# Side-chain replacements in an antibody Fv modelled against SaoT

The starting design was an antibody Fv directed at the thioredoxin-like (seleno)protein SaoT of *Mobilibacterium timonense*. All structures and outcomes were predicted, and none rests on a binding measurement.

Target sequence: MKHPSIEFITACACCVTYAEMVKEMAGDFPEVETRVYVAGEDMDYIPKYGAVTESTMIINESEVVKEFSKSGIREAFRHAIETA

Starting Fv: VH: EVQLVESGGGLVRPGRSLRLSCTVSGFSLRFTGMSWVRQAPGKGLEWISFIATKSNGETKEYAASVKGRFTISRDDSKNIAYLQMNSLKTEDTAVYYCTRTRERISYIGRTYLMDVWGQGTTVTVSS VL: DIQMTQSPSSLSASVGDRVTITCRTSQDIYKYLAWYQQKPGKAPKLLIFDASTLHTGVPSRFSGSGSGTVFTLTISSLQPEDFAAYYCQQRNSFPFTFGQGTRLEIK

Numbering is sequential along each chain. Binder residues are marked HC (heavy chain) or LC (light chain); unmarked residues belong to the target.

The starting Fv engaged SaoT through its heavy chain. In CDR-H1, HC Phe31 lay against Ile59, Val65, Glu75, Ala76 and His79, while HC Arg30 formed a salt bridge with Glu75. CDR-H2 met Val65, Lys66 and Glu67. In CDR-H3, HC Arg100 and HC Arg102 paired with Glu82 and Glu63, respectively, and HC Ile105 rested on Tyr49, Ser62 and Val64. Each candidate was derived from, and compared with, the incumbent, the best design at that point.

## HC Phe27→Leu, Phe31→Trp, Arg102→Lys and Ile105→Leu

Predicted binding was far weaker than for the starting design. No reliable pose emerged, so the cause was uncertain. Tryptophan may have been too bulky for the site of HC Phe31, and lysine offers fewer hydrogen-bond donors than arginine.

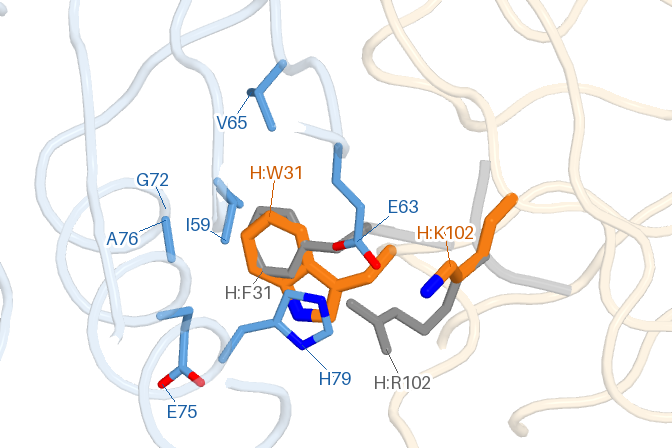
HC Phe31→Trp and Arg102→Lys near Ile59, Glu63 and His79, with old side chains gray, new ones orange and target residues blue. Throughout, dashed lines are the polar contacts of just the one model drawn; a bond that most other predictions lack is treated as absent in the text.

## HC Ser28→Phe, Thr32→Val, Ile105→Phe and Ile108→Leu

This candidate outperformed the incumbent in predicted binding and succeeded it. HC Phe105 lost a backbone hydrogen bond to Ser62 but extended the packing to Ile58 and Glu61. HC Phe28 lay against Glu75, which the serine had hydrogen-bonded. HC Val32 still only grazed His79, and HC Leu108 made no stable contact. Broader aromatic packing plausibly helped, although no replacement was tested alone.

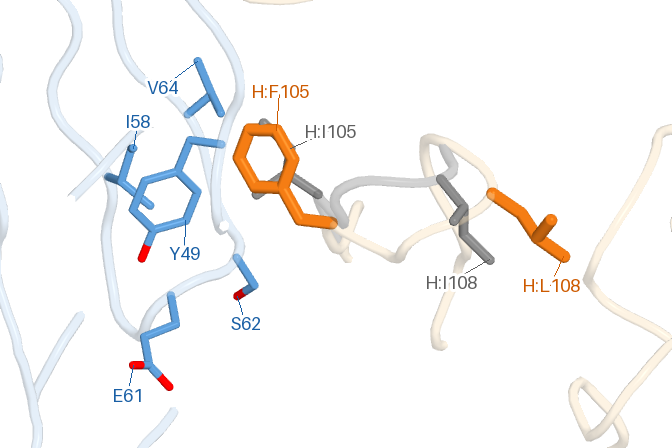
HC Ile105→Phe and Ile108→Leu, with Tyr49, Ile58 and Val64.

## HC Thr53→Ala, Arg102→Ile, Arg104→Lys and Phe105→Pro

The computed outcome was a large decline in binding. The candidate could not be placed with confidence. Isoleucine cannot reproduce the salt bridge from HC Arg102 to Glu63, and proline both removes the aromatic ring and constrains the backbone.

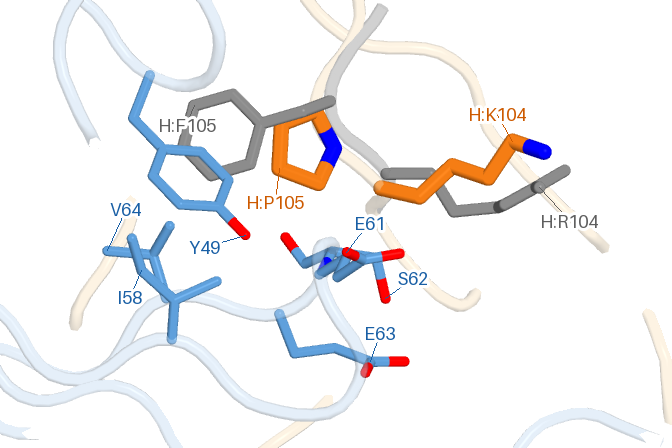
HC Phe105→Pro and Arg104→Lys, overlaid on the incumbent's pose near Tyr49 and Ser62.

## HC Phe28→Ser, Glu103→Gln, Leu113→Ile and LC Phe96→Trp

This candidate was expected to bind more weakly than the incumbent. HC Gln103 gained packing on Ser62 and Val64 and a hydrogen bond to the Ser62 backbone, but HC Ser28 scarcely reached Glu75. The other two positions made no stable target contact. Losing the ring over Glu75 may have outweighed the gains.

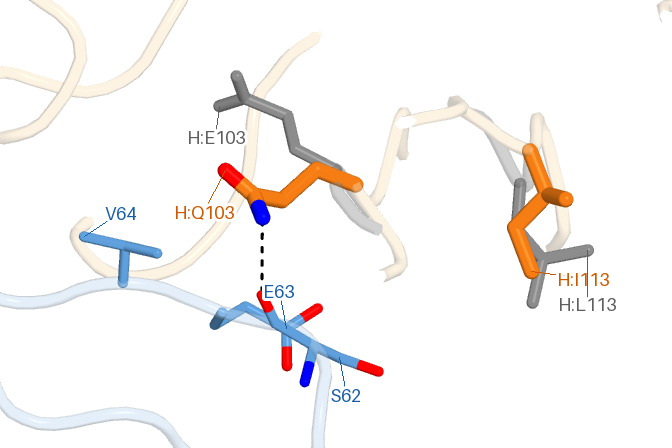
HC Glu103→Gln and Leu113→Ile, with Ser62, Glu63 and Val64.

## HC Val32→Leu and Phe105→Arg

Modelled binding strength fell far below the incumbent's. No dependable pose was obtained. Arginine would bring a charge onto the largely nonpolar Tyr49, Ile58 and Val64, a likely mismatch, though HC Leu32 may also have contributed.

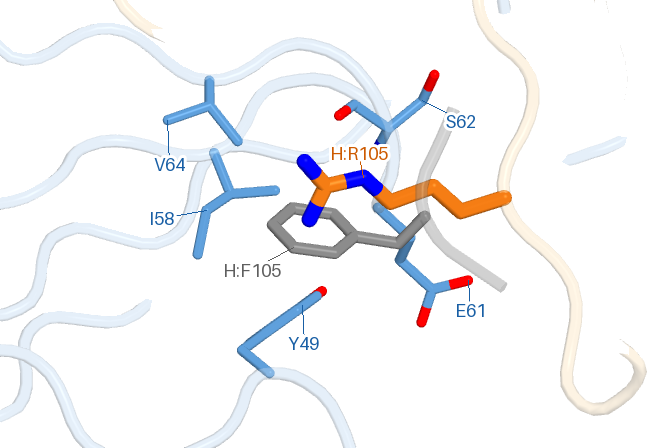
HC Phe105→Arg beside Tyr49, Ile58 and Val64.

## HC Arg104→Lys and Tyr107→Gly

The candidate surpassed the incumbent in computed binding, and both replacements were carried forward. HC Lys104 settled against Ser62, which the arginine had only brushed. Neither residue at HC 107 contacted the target steadily, so glycine may have acted through the conformation of CDR-H3.

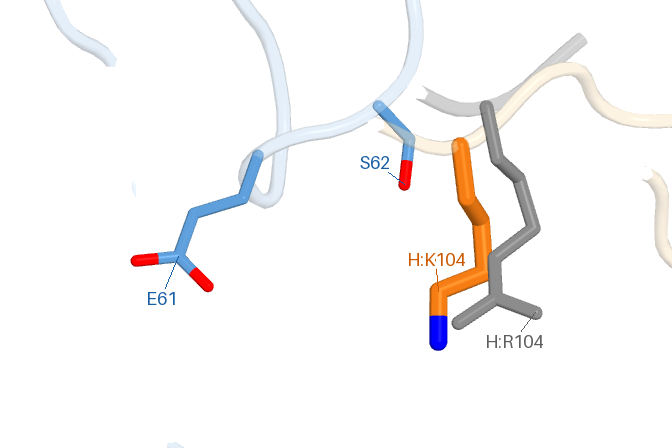
HC Arg104→Lys beside Glu61 and Ser62.

## HC Phe105→Met and LC Thr56→Trp

The predicted result was a steep loss of binding. HC Phe105 had covered Tyr49, Ile58, Ser62 and Val64 and made a backbone hydrogen bond with Glu61; methionine retained only Val64. CDR-H2 contacts rearranged, while LC Trp56 stayed off the interface. Hydrophobicity alone seemed insufficient at HC 105.

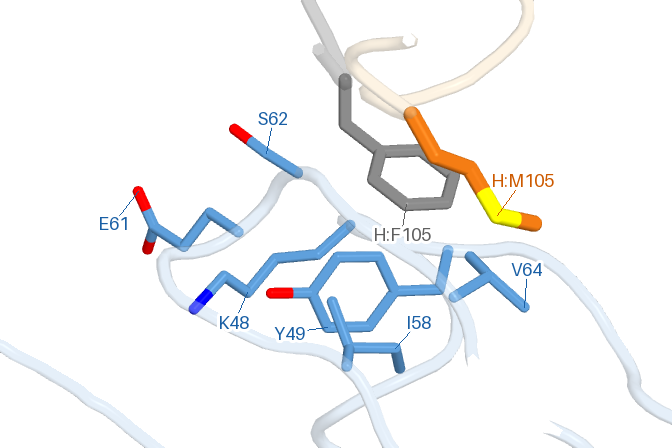
HC Phe105→Met with Tyr49, Ile58 and Val64.

## HC Phe28→Tyr and Arg102→Ser

Much weaker binding than the incumbent's was expected. HC Tyr28 stayed against Glu75 and added a hydrogen bond to Arg78. HC Ser102 hydrogen-bonded to Glu63 but lost the salt bridge and the contacts with Thr83, and HC Phe105 left Ile58. Serine probably lacked the necessary charge and reach.

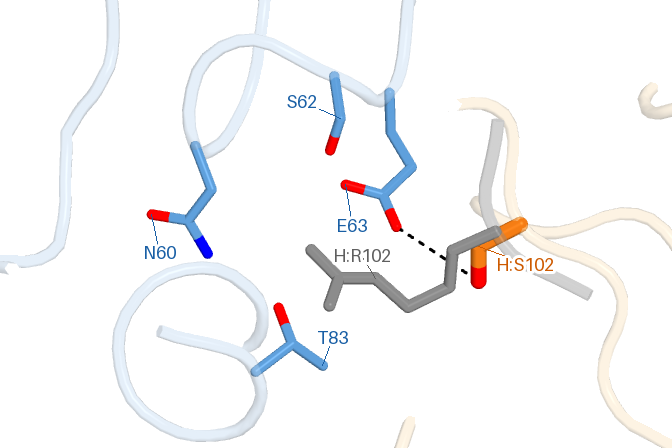
HC Arg102→Ser with Glu63 and Thr83.

## HC Phe31→Leu and Gly107→Thr

Predicted affinity was lower than the incumbent's. HC Leu31 kept Ile59 and His79 but lost Val65, Glu75 and Ala76, suggesting that it underfilled this site between strands and helix. HC Thr107 made no stable contact.

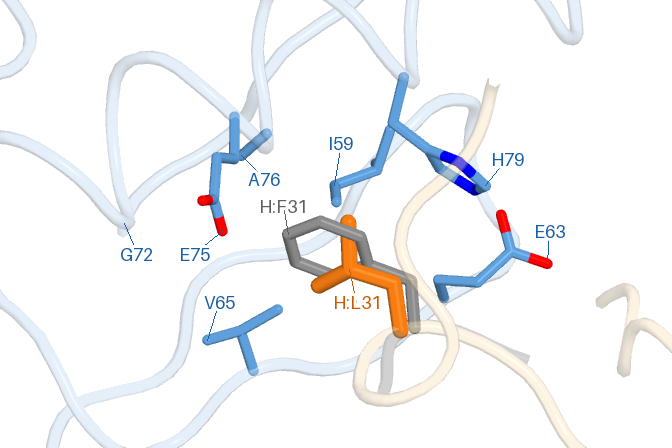
HC Phe31→Leu among Ile59, Val65, Ala76 and His79.

## HC Phe28→His, Phe31→Ile, Arg100→Lys and Glu103→Tyr

The candidate greatly underperformed the incumbent in modelled binding. Its pose was unresolved. Both CDR-H1 phenylalanines that packed on Glu75 had changed, along with the salt-bridge partner of Glu82, so their effects could not be separated.

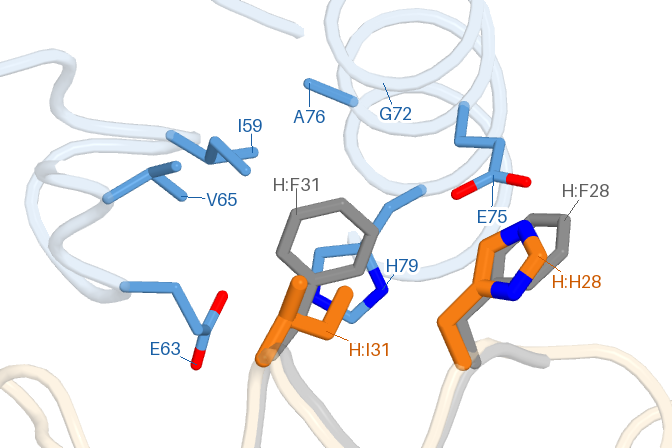
HC Phe31→Ile and Phe28→His, overlaid on the incumbent's pose near Val65, Glu75 and His79.

## HC Glu103→Ser and Phe105→Val

The computed outcome was a sharp decline in binding. HC Val105 lost Tyr49, Ile58 and the backbone hydrogen bond, and only skimmed Glu61, Ser62 and Val64. HC Ser103 remained as peripheral as the glutamate. Valine was probably too short to span the patch.

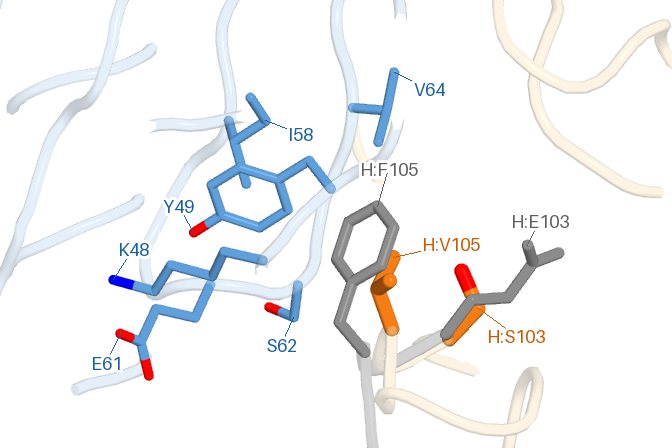
HC Phe105→Val and Glu103→Ser, with Tyr49, Ser62 and Val64.

## HC Gly26→Ser and Arg102→Glu

This candidate was expected to bind far less tightly. No credible pose was found. HC Gly26 had been marginal, near Glu82, whereas the charge reversal at HC 102 would set a carboxylate against Glu63, making repulsion the likelier explanation.

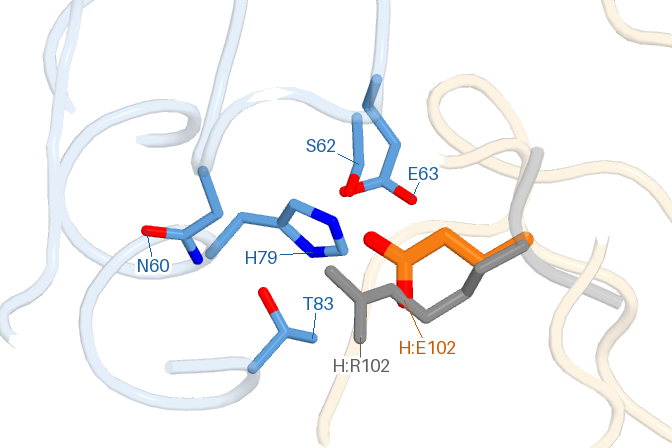
HC Arg102→Glu, overlaid on the incumbent's pose near Glu63 and Thr83.

## HC Glu103→Tyr and Gly107→Pro

Predicted binding strength was below the incumbent's. The HC Tyr103 backbone gained a hydrogen bond to Ser62, and HC Arg102 added one to Thr83, so the contacts did not explain the decline. HC Pro107, off the interface, may have restricted the loop.

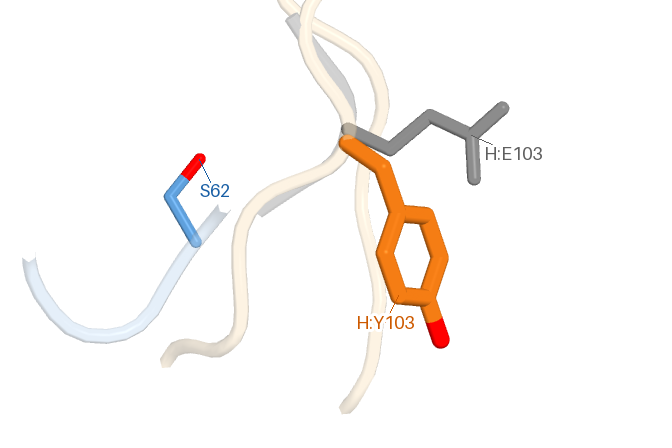
HC Glu103→Tyr beside Ser62.

## HC Gly26→Ala, Phe31→Ile, Asn56→His and Lys104→Arg

In predicted binding, the candidate trailed the incumbent by a wide margin. Its placement was uncertain. Isoleucine may have covered the site of HC Phe31 poorly, and the lysine that lay against Ser62 was also gone. The other two positions had been peripheral.

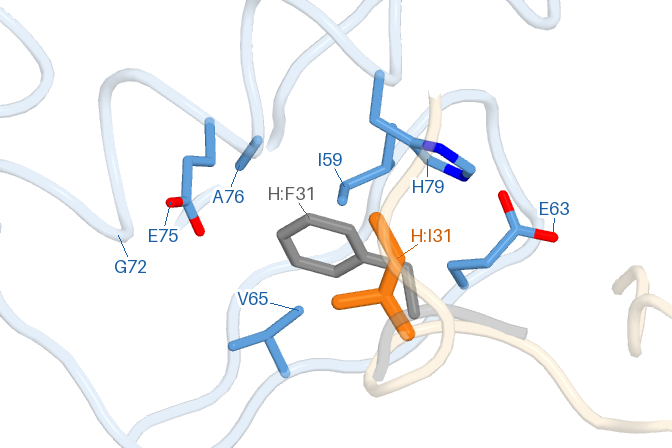
HC Phe31→Ile, overlaid on the incumbent's pose near Ile59, Val65 and His79.

## HC Phe27→Tyr and Gly109→Ile

The computed outcome was an improvement in binding, and this candidate became the incumbent. HC Tyr27 lightly touched His79 as well as Glu82, and HC Ile109 made no stable contact. However, HC Leu108 now packed against Tyr49 and HC Phe105 against Glu61, suggesting that CDR-H3 had settled more favorably.

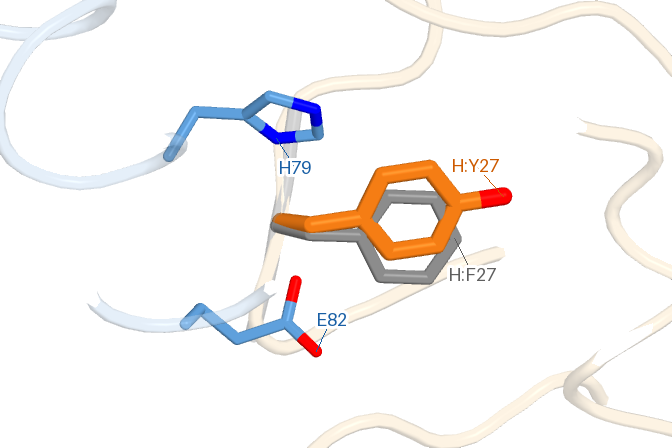
HC Phe27→Tyr beside His79 and Glu82.

## HC Gly107→Gln and Arg110→Met

Considerably weaker binding was expected. In the incumbent, HC Gly107 grazed Pro47 and Lys48, and HC Arg110 hydrogen-bonded to the Ser62 backbone. Neither new residue held a contact, and HC Phe105 lost Ile58 and Glu61. Methionine cannot donate that hydrogen bond, which may have steadied the loop.

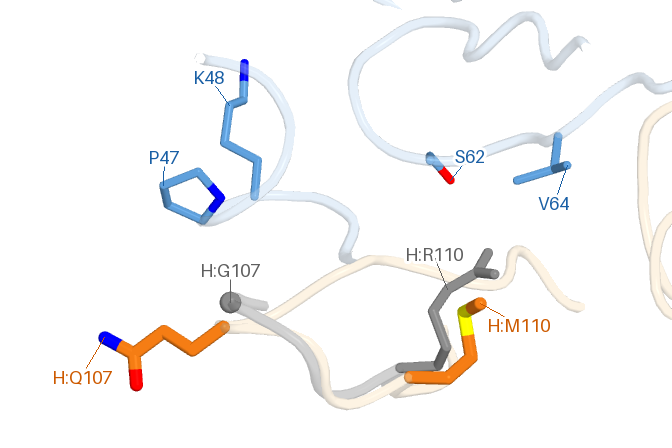
HC Arg110→Met and Gly107→Gln, with Pro47, Lys48 and Ser62.

## HC Gly107→Tyr and Leu108→Phe

Modelled affinity was much lower than the incumbent's. HC Tyr107 gained packing on Tyr49 and Gly50, but HC Phe108 lost the leucine's contact with Tyr49. HC Arg110 also lost its hydrogen bond, and HC Val32 and HC Phe105 left Glu63 and Glu61, respectively. The added bulk may have displaced the loop.

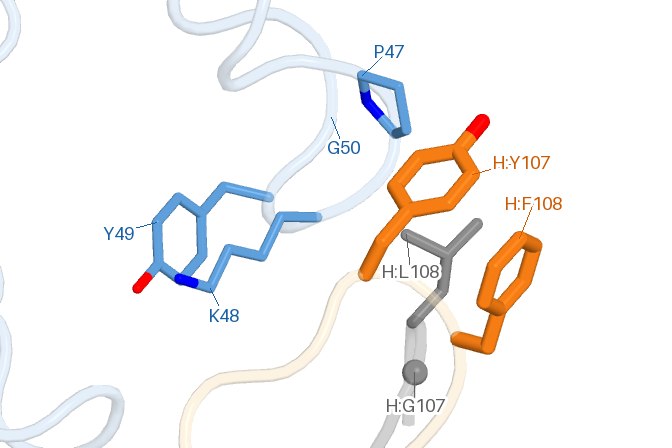
HC Gly107→Tyr and Leu108→Phe near Tyr49 and Gly50, with the incumbent overlaid on the new pose.

## The resulting design and the target's preferences

The best design carried HC Phe27→Tyr, Ser28→Phe, Thr32→Val, Arg104→Lys, Ile105→Phe, Tyr107→Gly, Ile108→Leu and Gly109→Ile. It was predicted to bind far better than the starting Fv, with a confidently modelled interface.

Final Fv: VH: EVQLVESGGGLVRPGRSLRLSCTVSGYFLRFVGMSWVRQAPGKGLEWISFIATKSNGETKEYAASVKGRFTISRDDSKNIAYLQMNSLKTEDTAVYYCTRTREKFSGLIRTYLMDVWGQGTTVTVSS VL: DIQMTQSPSSLSASVGDRVTITCRTSQDIYKYLAWYQQKPGKAPKLLIFDASTLHTGVPSRFSGSGSGTVFTLTISSLQPEDFAAYYCQQRNSFPFTFGQGTRLEIK

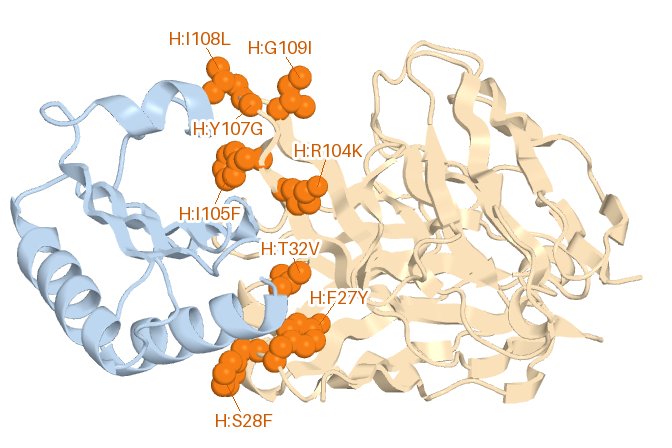
The final complex, with the target pale blue, the binder pale orange and side chains differing from the start as orange spheres.

The predictions favored phenylalanine on two largely nonpolar patches: HC 31 against Ile59, Val65, Ala76 and His79, and HC 105 against Tyr49, Ile58 and Val64. HC Phe28 covered Glu75, and HC Leu108 added packing on Tyr49. Around these, positive side chains met the target's glutamates: HC Arg30 with Glu75, HC Lys54 with Glu67, HC Arg100 with Glu82 and HC Arg102 with Glu63. HC Ser55 and HC Arg110 supplied hydrogen bonds to the target backbone, and glycine at HC 107 appeared to suit the loop.

Because replacements were always combined, these preferences remain inferences. The predictions argued against aliphatic residues or tryptophan at HC 31, smaller or charged substitutes for HC Phe105, any tested substitute for HC Arg102, and side chains at HC 107. New contacts elsewhere did not compensate when those of the central phenylalanines or HC Arg102 were lost.